Mutating a nanobody against Lactobacillus ClpP

The target is the Clp protease ClpP from Lactobacillus: MVTIPMNGEVIPSDYADVYDYLGYESINPKAVKQALNEANGSDVELEINSPGGYVDAGSEIYTALKEYPGKVTAKITGQACSAASWIALAADRVEMSPTAQMMIHSCLL

The starting nanobody, numbered sequentially rather than by an antibody scheme, is: DVQLQASGGGSVQAGGSLRLSCVASQNISIFIPLGWYRQVPGSQRERVALIHEDLAFYAGSVEGRFTISRDNAKNSIYLQMNNLKPEDSAVYYCRALDRYDYWGQGTQVTVSS

Here is the predicted structure of the unmutated complex.
């Protein structure tokens, strides 16, 4: 099982260099697709702590996860809001810590 | 939805200058990243300049020659292009990265030898 960390704002792939320069964590479609390719059909676990971000980037990631042939489990370790909630919902299974469950309800409400 | 209208393109001799403008249909928050991109036929669009709050980022090929700026009172962003080279010839597009990805229709810049 391959773990893919998904921390920080969901951004377009061509903004990754800006976020890297600023020292901000981010999630982008190119990095996710590359990680899925490297997992090569193995089961994956997404470790999600994200306030969300850009709709088009989130939609692209959602599609990539839905097309992935292996089993996808989303583990919400903090929050999954806005576009990040879509990413979590692309998974076959969603797991939440007790603290994460409280933050997800707040964001989704 | 934000609509972006780019203008200011044209033909100029090498070494010349042009100033591109992009007007948004509604107020643009200072927290929304704004950028200028260019495309030569048959190639992908490349980022030329981006402004995020007070920080500007430039492609290496234009650094020192191009300046991105914004005027929030006019809902506008600008690209001042100095010391233009033939390789700067392209269609230039403005982009606003709000929750959705918005693009202008582009303006042609042609630099002749």

Nothing here is measured in a lab; all structures and outcomes are computed predictions.

The first variant combines F57→Y in the nanobody's CDR2 with D98→E in CDR3. The starting design has no reliable placement on the target, so neither old residue has known contacts. The variant ranks lower, and the start remains the current lead. It too lacks a dependable pose, so neither the added hydroxyl nor the longer acid can be singled out.

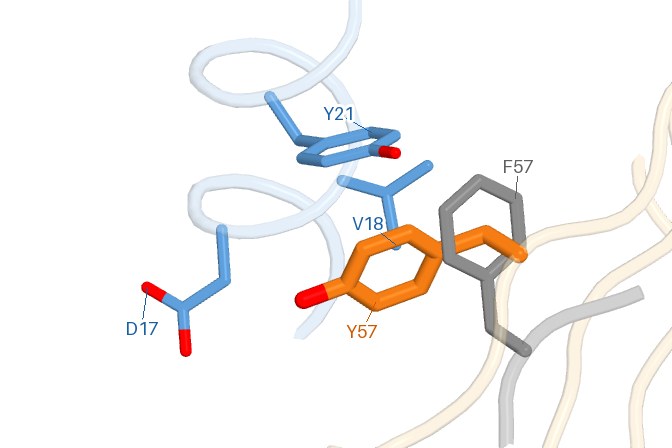
F57→Y near target D17, V18 and Y21, with the old side chain gray, the new one orange and target residues blue. These views use one predicted model apiece and draw its polar contacts as dashes; the text goes by what most predictions agree on, which may be fewer bonds.

L34→S trades a hydrophobic CDR1 side chain, also without known partners, for a small polar one. Predicted binding is essentially unchanged, and the mutation is dropped. The nanobody's placement stays uncertain.

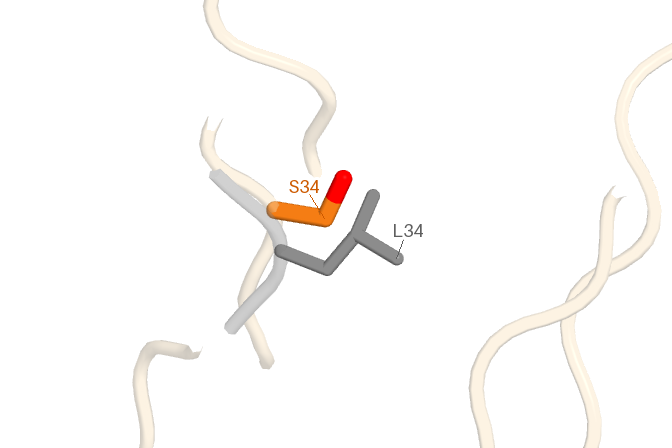
L34→S, with no target residue close enough to be drawn.

In CDR2, L55→I moves the branch point of a side chain whose contacts are likewise unknown. This variant scores level with the current lead and is not kept. Size and hydrophobicity are preserved, and no clear pose emerges.

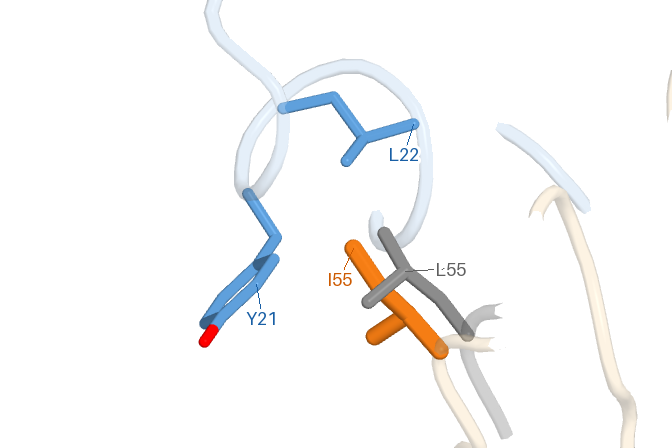
L55→I beside target Y21 and L22.

L50→Y puts a large aromatic ring in place of another CDR2 leucine with no assigned partner. The mutation is predicted to impair binding, so leucine stays. Extra bulk may be unwelcome, but there is no trustworthy complex in which to check.

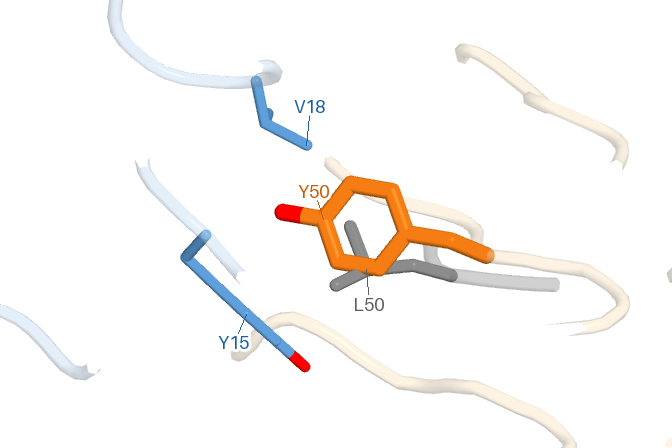
L50→Y beside target Y15 and V18.

F57→L replaces the CDR2 ring, its contacts still undefined, with a smaller aliphatic group. Predicted affinity falls, and the start remains the current lead. The pose is again unresolved, though this single mutation suggests that phenylalanine's size or flat shape is useful.

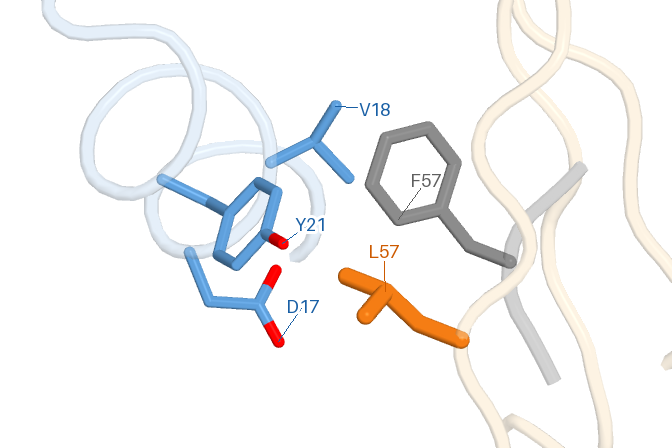
F57→L beside target D17, V18 and Y21.

L97→S shrinks a CDR3 residue with no established contacts and gives it a hydroxyl. The variant ranks higher and becomes the current lead. The nanobody now settles into a definite pose, with S97 hydrogen bonding to target Y15 and lying against both that ring and target Y54. A small polar residue probably fits beside these tyrosines where leucine would crowd them.

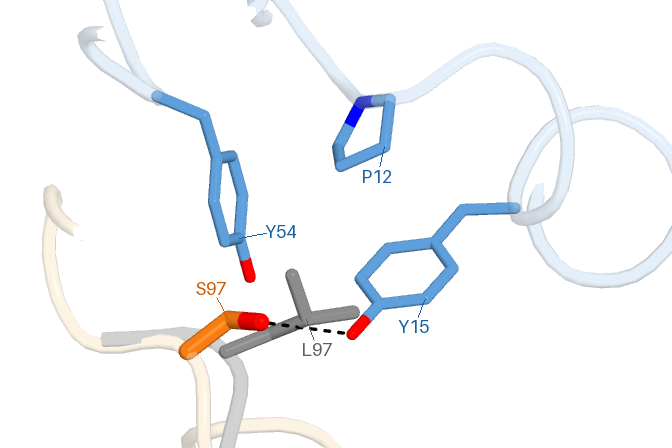
L97→S with target P12, Y15 and Y54.

R95→T and R99→L together remove two CDR3 arginines. In the current lead, R95 forms a salt bridge with target D14 and rests against target Y15, while R99 makes a backbone-to-backbone hydrogen bond with target V55. Predicted binding is far weaker, and both mutations are discarded. The defined pose disappears. Threonine cannot replace the salt bridge, whereas leucine could in principle keep a backbone bond, so position 95 is the likelier culprit, though the two are not separated.

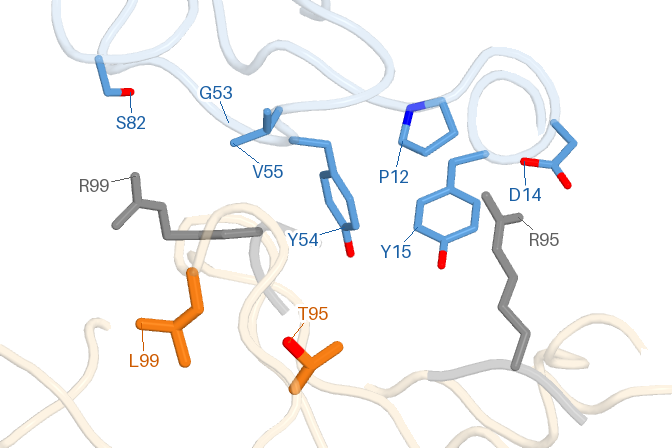
R95→T and R99→L with target P12, D14, Y15, G53, Y54, V55 and S82.

Another CDR3 pair is R95→F and Y100→M. The arginine contacts target D14 and Y15, and the tyrosine sits against target V55. This variant scores far below the current lead and is set aside. It cannot be placed reliably. Phenylalanine offers no charge to the aspartate and methionine lacks tyrosine's broad face, so either change could contribute.

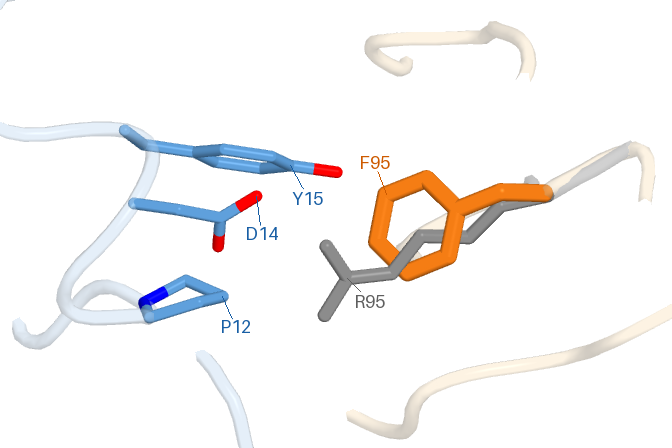
R95→F, overlaid on the earlier design's pose, with target P12, D14 and Y15.

L50→K and R95→L alter two nanobody residues that both touch target Y15, the arginine also pairing with target D14. Predicted affinity falls sharply, leaving the current lead in place. No credible pose survives. Plausibly, a charge at position 50 suits the tyrosine ring poorly and does not make up for the one removed at 95.

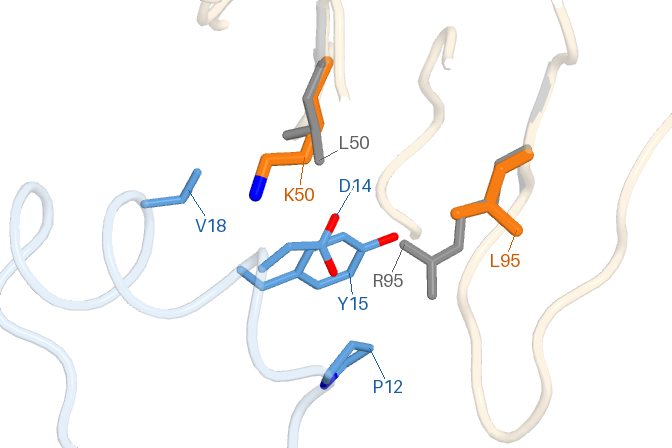
L50→K and R95→L, overlaid on the earlier design's pose, with target P12, D14, Y15 and V18.

L50→W enlarges the leucine that leans on target Y15, while R99→K changes the residue whose backbone bonds to target V55. The pair ranks far lower and is not carried forward. The pose is lost even with R95 intact. Since lysine keeps the charge and tyrosine at 50 also fared poorly, crowding by tryptophan is a reasonable guess, but a role for the R99 side chain cannot be excluded.

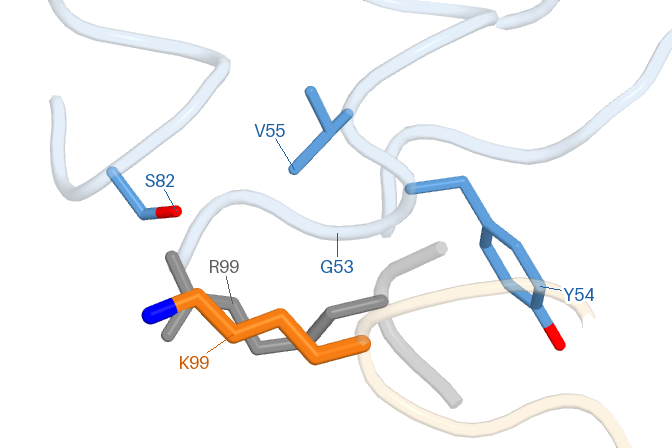
R99→K with target G53, Y54, V55 and S82.

In CDR1, P33→F replaces a proline that touches only target Y15. The mutation is predicted to improve binding greatly, and this variant becomes the current lead. F33 keeps that contact and reaches V18 and Y19 in the same helical stretch of the target. Elsewhere, the nanobody's R95 gains a hydrogen bond to target Y15, and its D98 a backbone hydrogen bond to target Y54. The ring probably covers a hydrophobic patch that proline left exposed, and may help seat CDR3.

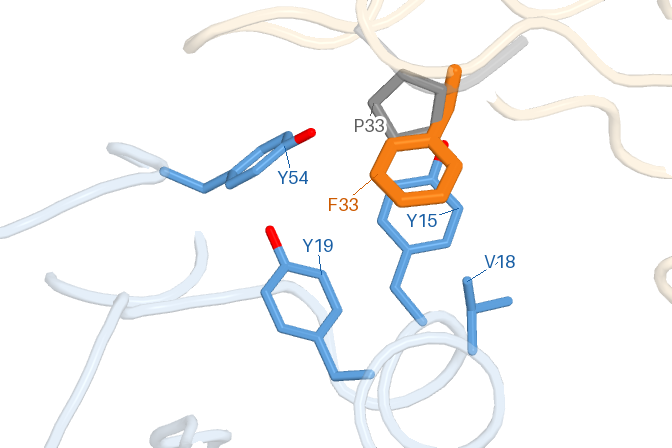
P33→F with target Y15, V18, Y19 and Y54.

D98→K reverses the charge of the CDR3 residue making that backbone bond to target Y54. Predicted affinity holds steady, and the current lead retains aspartate. K98 only grazes the tyrosine, which suggests that neither the bond nor the sign of the charge matters much here.

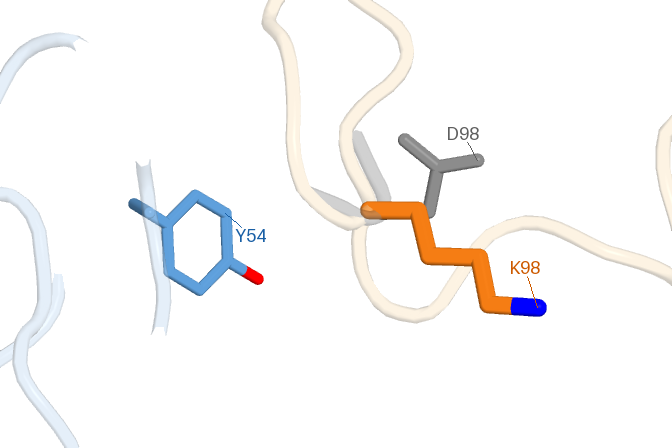
D98→K beside target Y54.

S97→M lengthens the CDR3 serine that hydrogen bonds to target Y15 and nestles against it and Y54. Predicted binding is much weaker, so serine stays. The complex no longer has a well-defined arrangement. Like the original leucine, methionine is larger and lacks a hydroxyl, which supports the idea of a tight site suited to a small polar group.

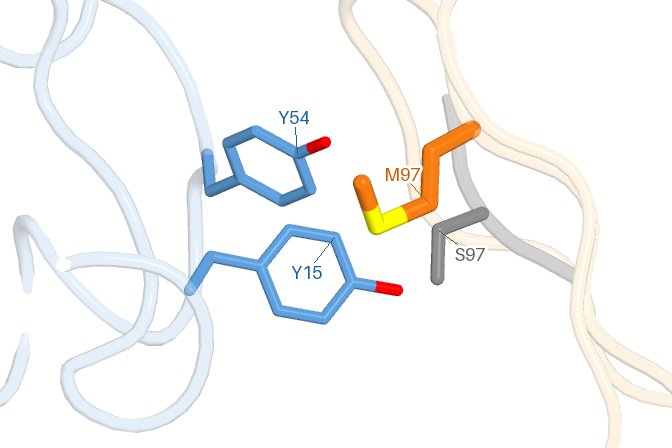
S97→M beside target Y15 and Y54.

I32→E in CDR1 is combined with D98→K. The isoleucine only brushes target Y54, to which the aspartate makes its backbone bond. The variant scores above the current lead and takes its place, carrying both mutations forward. E32 hydrogen bonds to target Y54, while K98 makes only glancing contact. Because D98→K alone was neutral, the glutamate probably supplies the gain, its new bond apparently outweighing the like charge of nearby target E9.

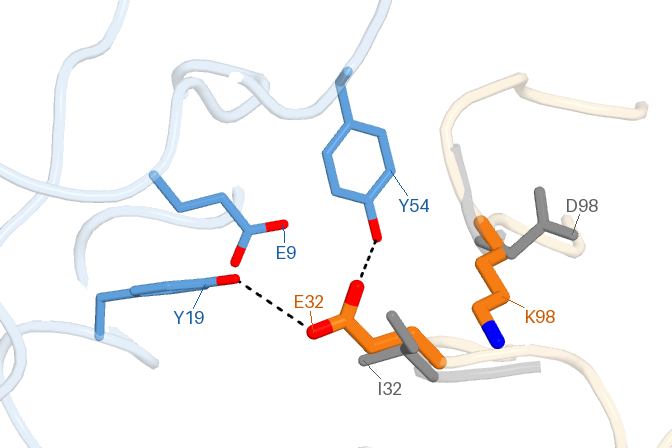
I32→E and D98→K with target E9, Y19 and Y54.

F33→Y adds a hydroxyl to the CDR1 ring that lies against target Y15, V18 and Y19. Predicted affinity falls, and phenylalanine is retained. Y33 still meets target Y15 and V18 but exchanges Y19 for Y54. The polar tip may shift the ring away from its best fit on the hydrophobic patch.

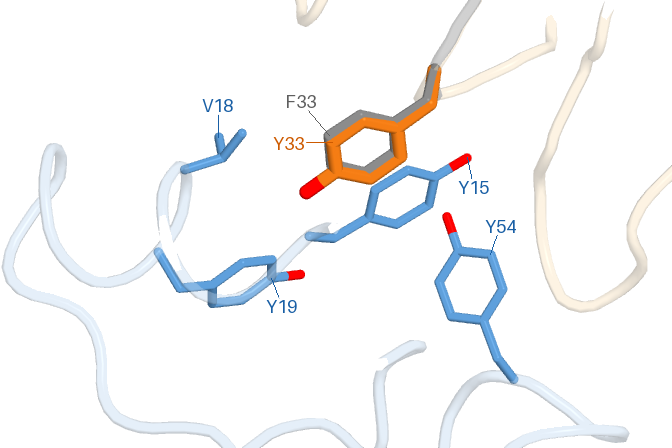
F33→Y with target Y15, V18, Y19 and Y54.

F33→H changes the same ring, this time alongside R95→L, which removes the salt bridge to target D14 and the hydrogen bond and packing with target Y15. The variant ranks lower and is dropped, although it keeps a pose. H33 touches target Y15, Y19 and Y54, hydrogen bonding to the last, but loses V18, and L95 scarcely reaches Y15. The nanobody's H52 gains contact with target Y19 and L22, and its F57 with L22, while its L55 leaves target Y21 and its S97 stops packing against Y15. The salt bridge thus seems dispensable for docking in this background, but the rearranged contacts apparently do not repay the combined losses.

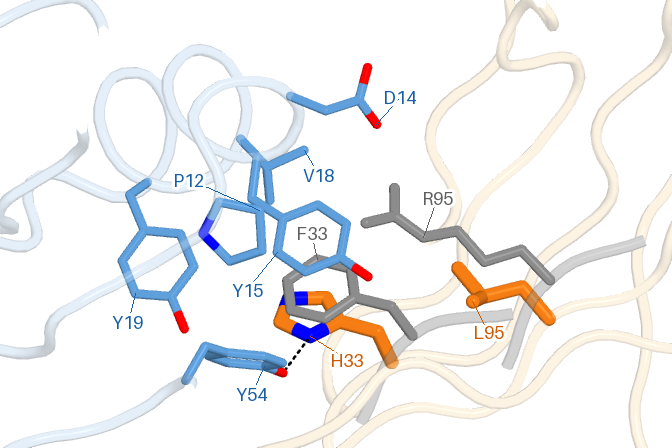
F33→H and R95→L with target P12, D14, Y15, V18, Y19 and Y54.

F33→L is paired with S97→Q, altering both the ring on target Y15, V18 and Y19 and the serine beside target Y15 and Y54. Together they are predicted to impair binding severely, and the current lead stands. No reliable pose remains. Glutamine is polar but may be too long, and leucine offers less surface than phenylalanine; their shares cannot be separated.

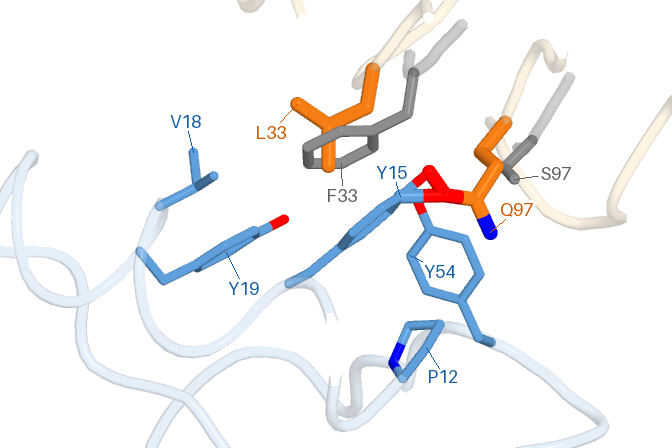
F33→L and S97→Q with target P12, Y15, V18, Y19 and Y54.

The best design overall carries I32→E, P33→F, L97→S and D98→K. It ranks far higher than the start, with a moderately confident predicted interface: DVQLQASGGGSVQAGGSLRLSCVASQNISIFEFLGWYRQVPGSQRERVALIHEDLAFYAGSVEGRFTISRDNAKNSIYLQMNNLKPEDSAVYYCRASKRYDYWGQGTQVTVSS

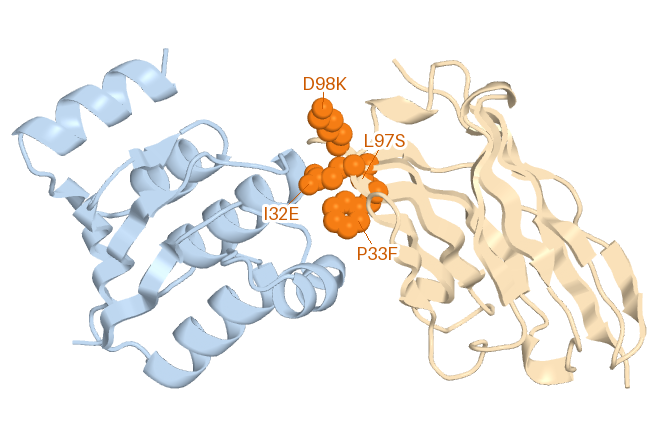
The final complex, with the target pale blue, the nanobody pale orange and side chains that differ from the start shown as orange spheres.

The predictions favor a binder built around target Y15, which nanobody positions 33, 50, 95 and 97 all contact. The clearest preferences are phenylalanine at 33, spanning target Y15, V18 and Y19, and a small polar serine at 97, beside target Y15 and Y54. Glutamate at 32 appears to help by hydrogen bonding to target Y54, while 98 accepts aspartate or lysine. Arginine at 95, paired with target D14, looks worth keeping, though it was never mutated alone.

Around this core, the nanobody's H52, L55 and F57 cover target V18 and Y21, and its R99 and Y100 meet target V55. Framework Y37 and R47, both untested, add hydrogen bonds to target D14, and R47 forms a salt bridge with target D17. The modelled outcomes argue against larger side chains at 97, polar rings at 33, bulky aromatics at 50, and giving up the phenylalanine at 57.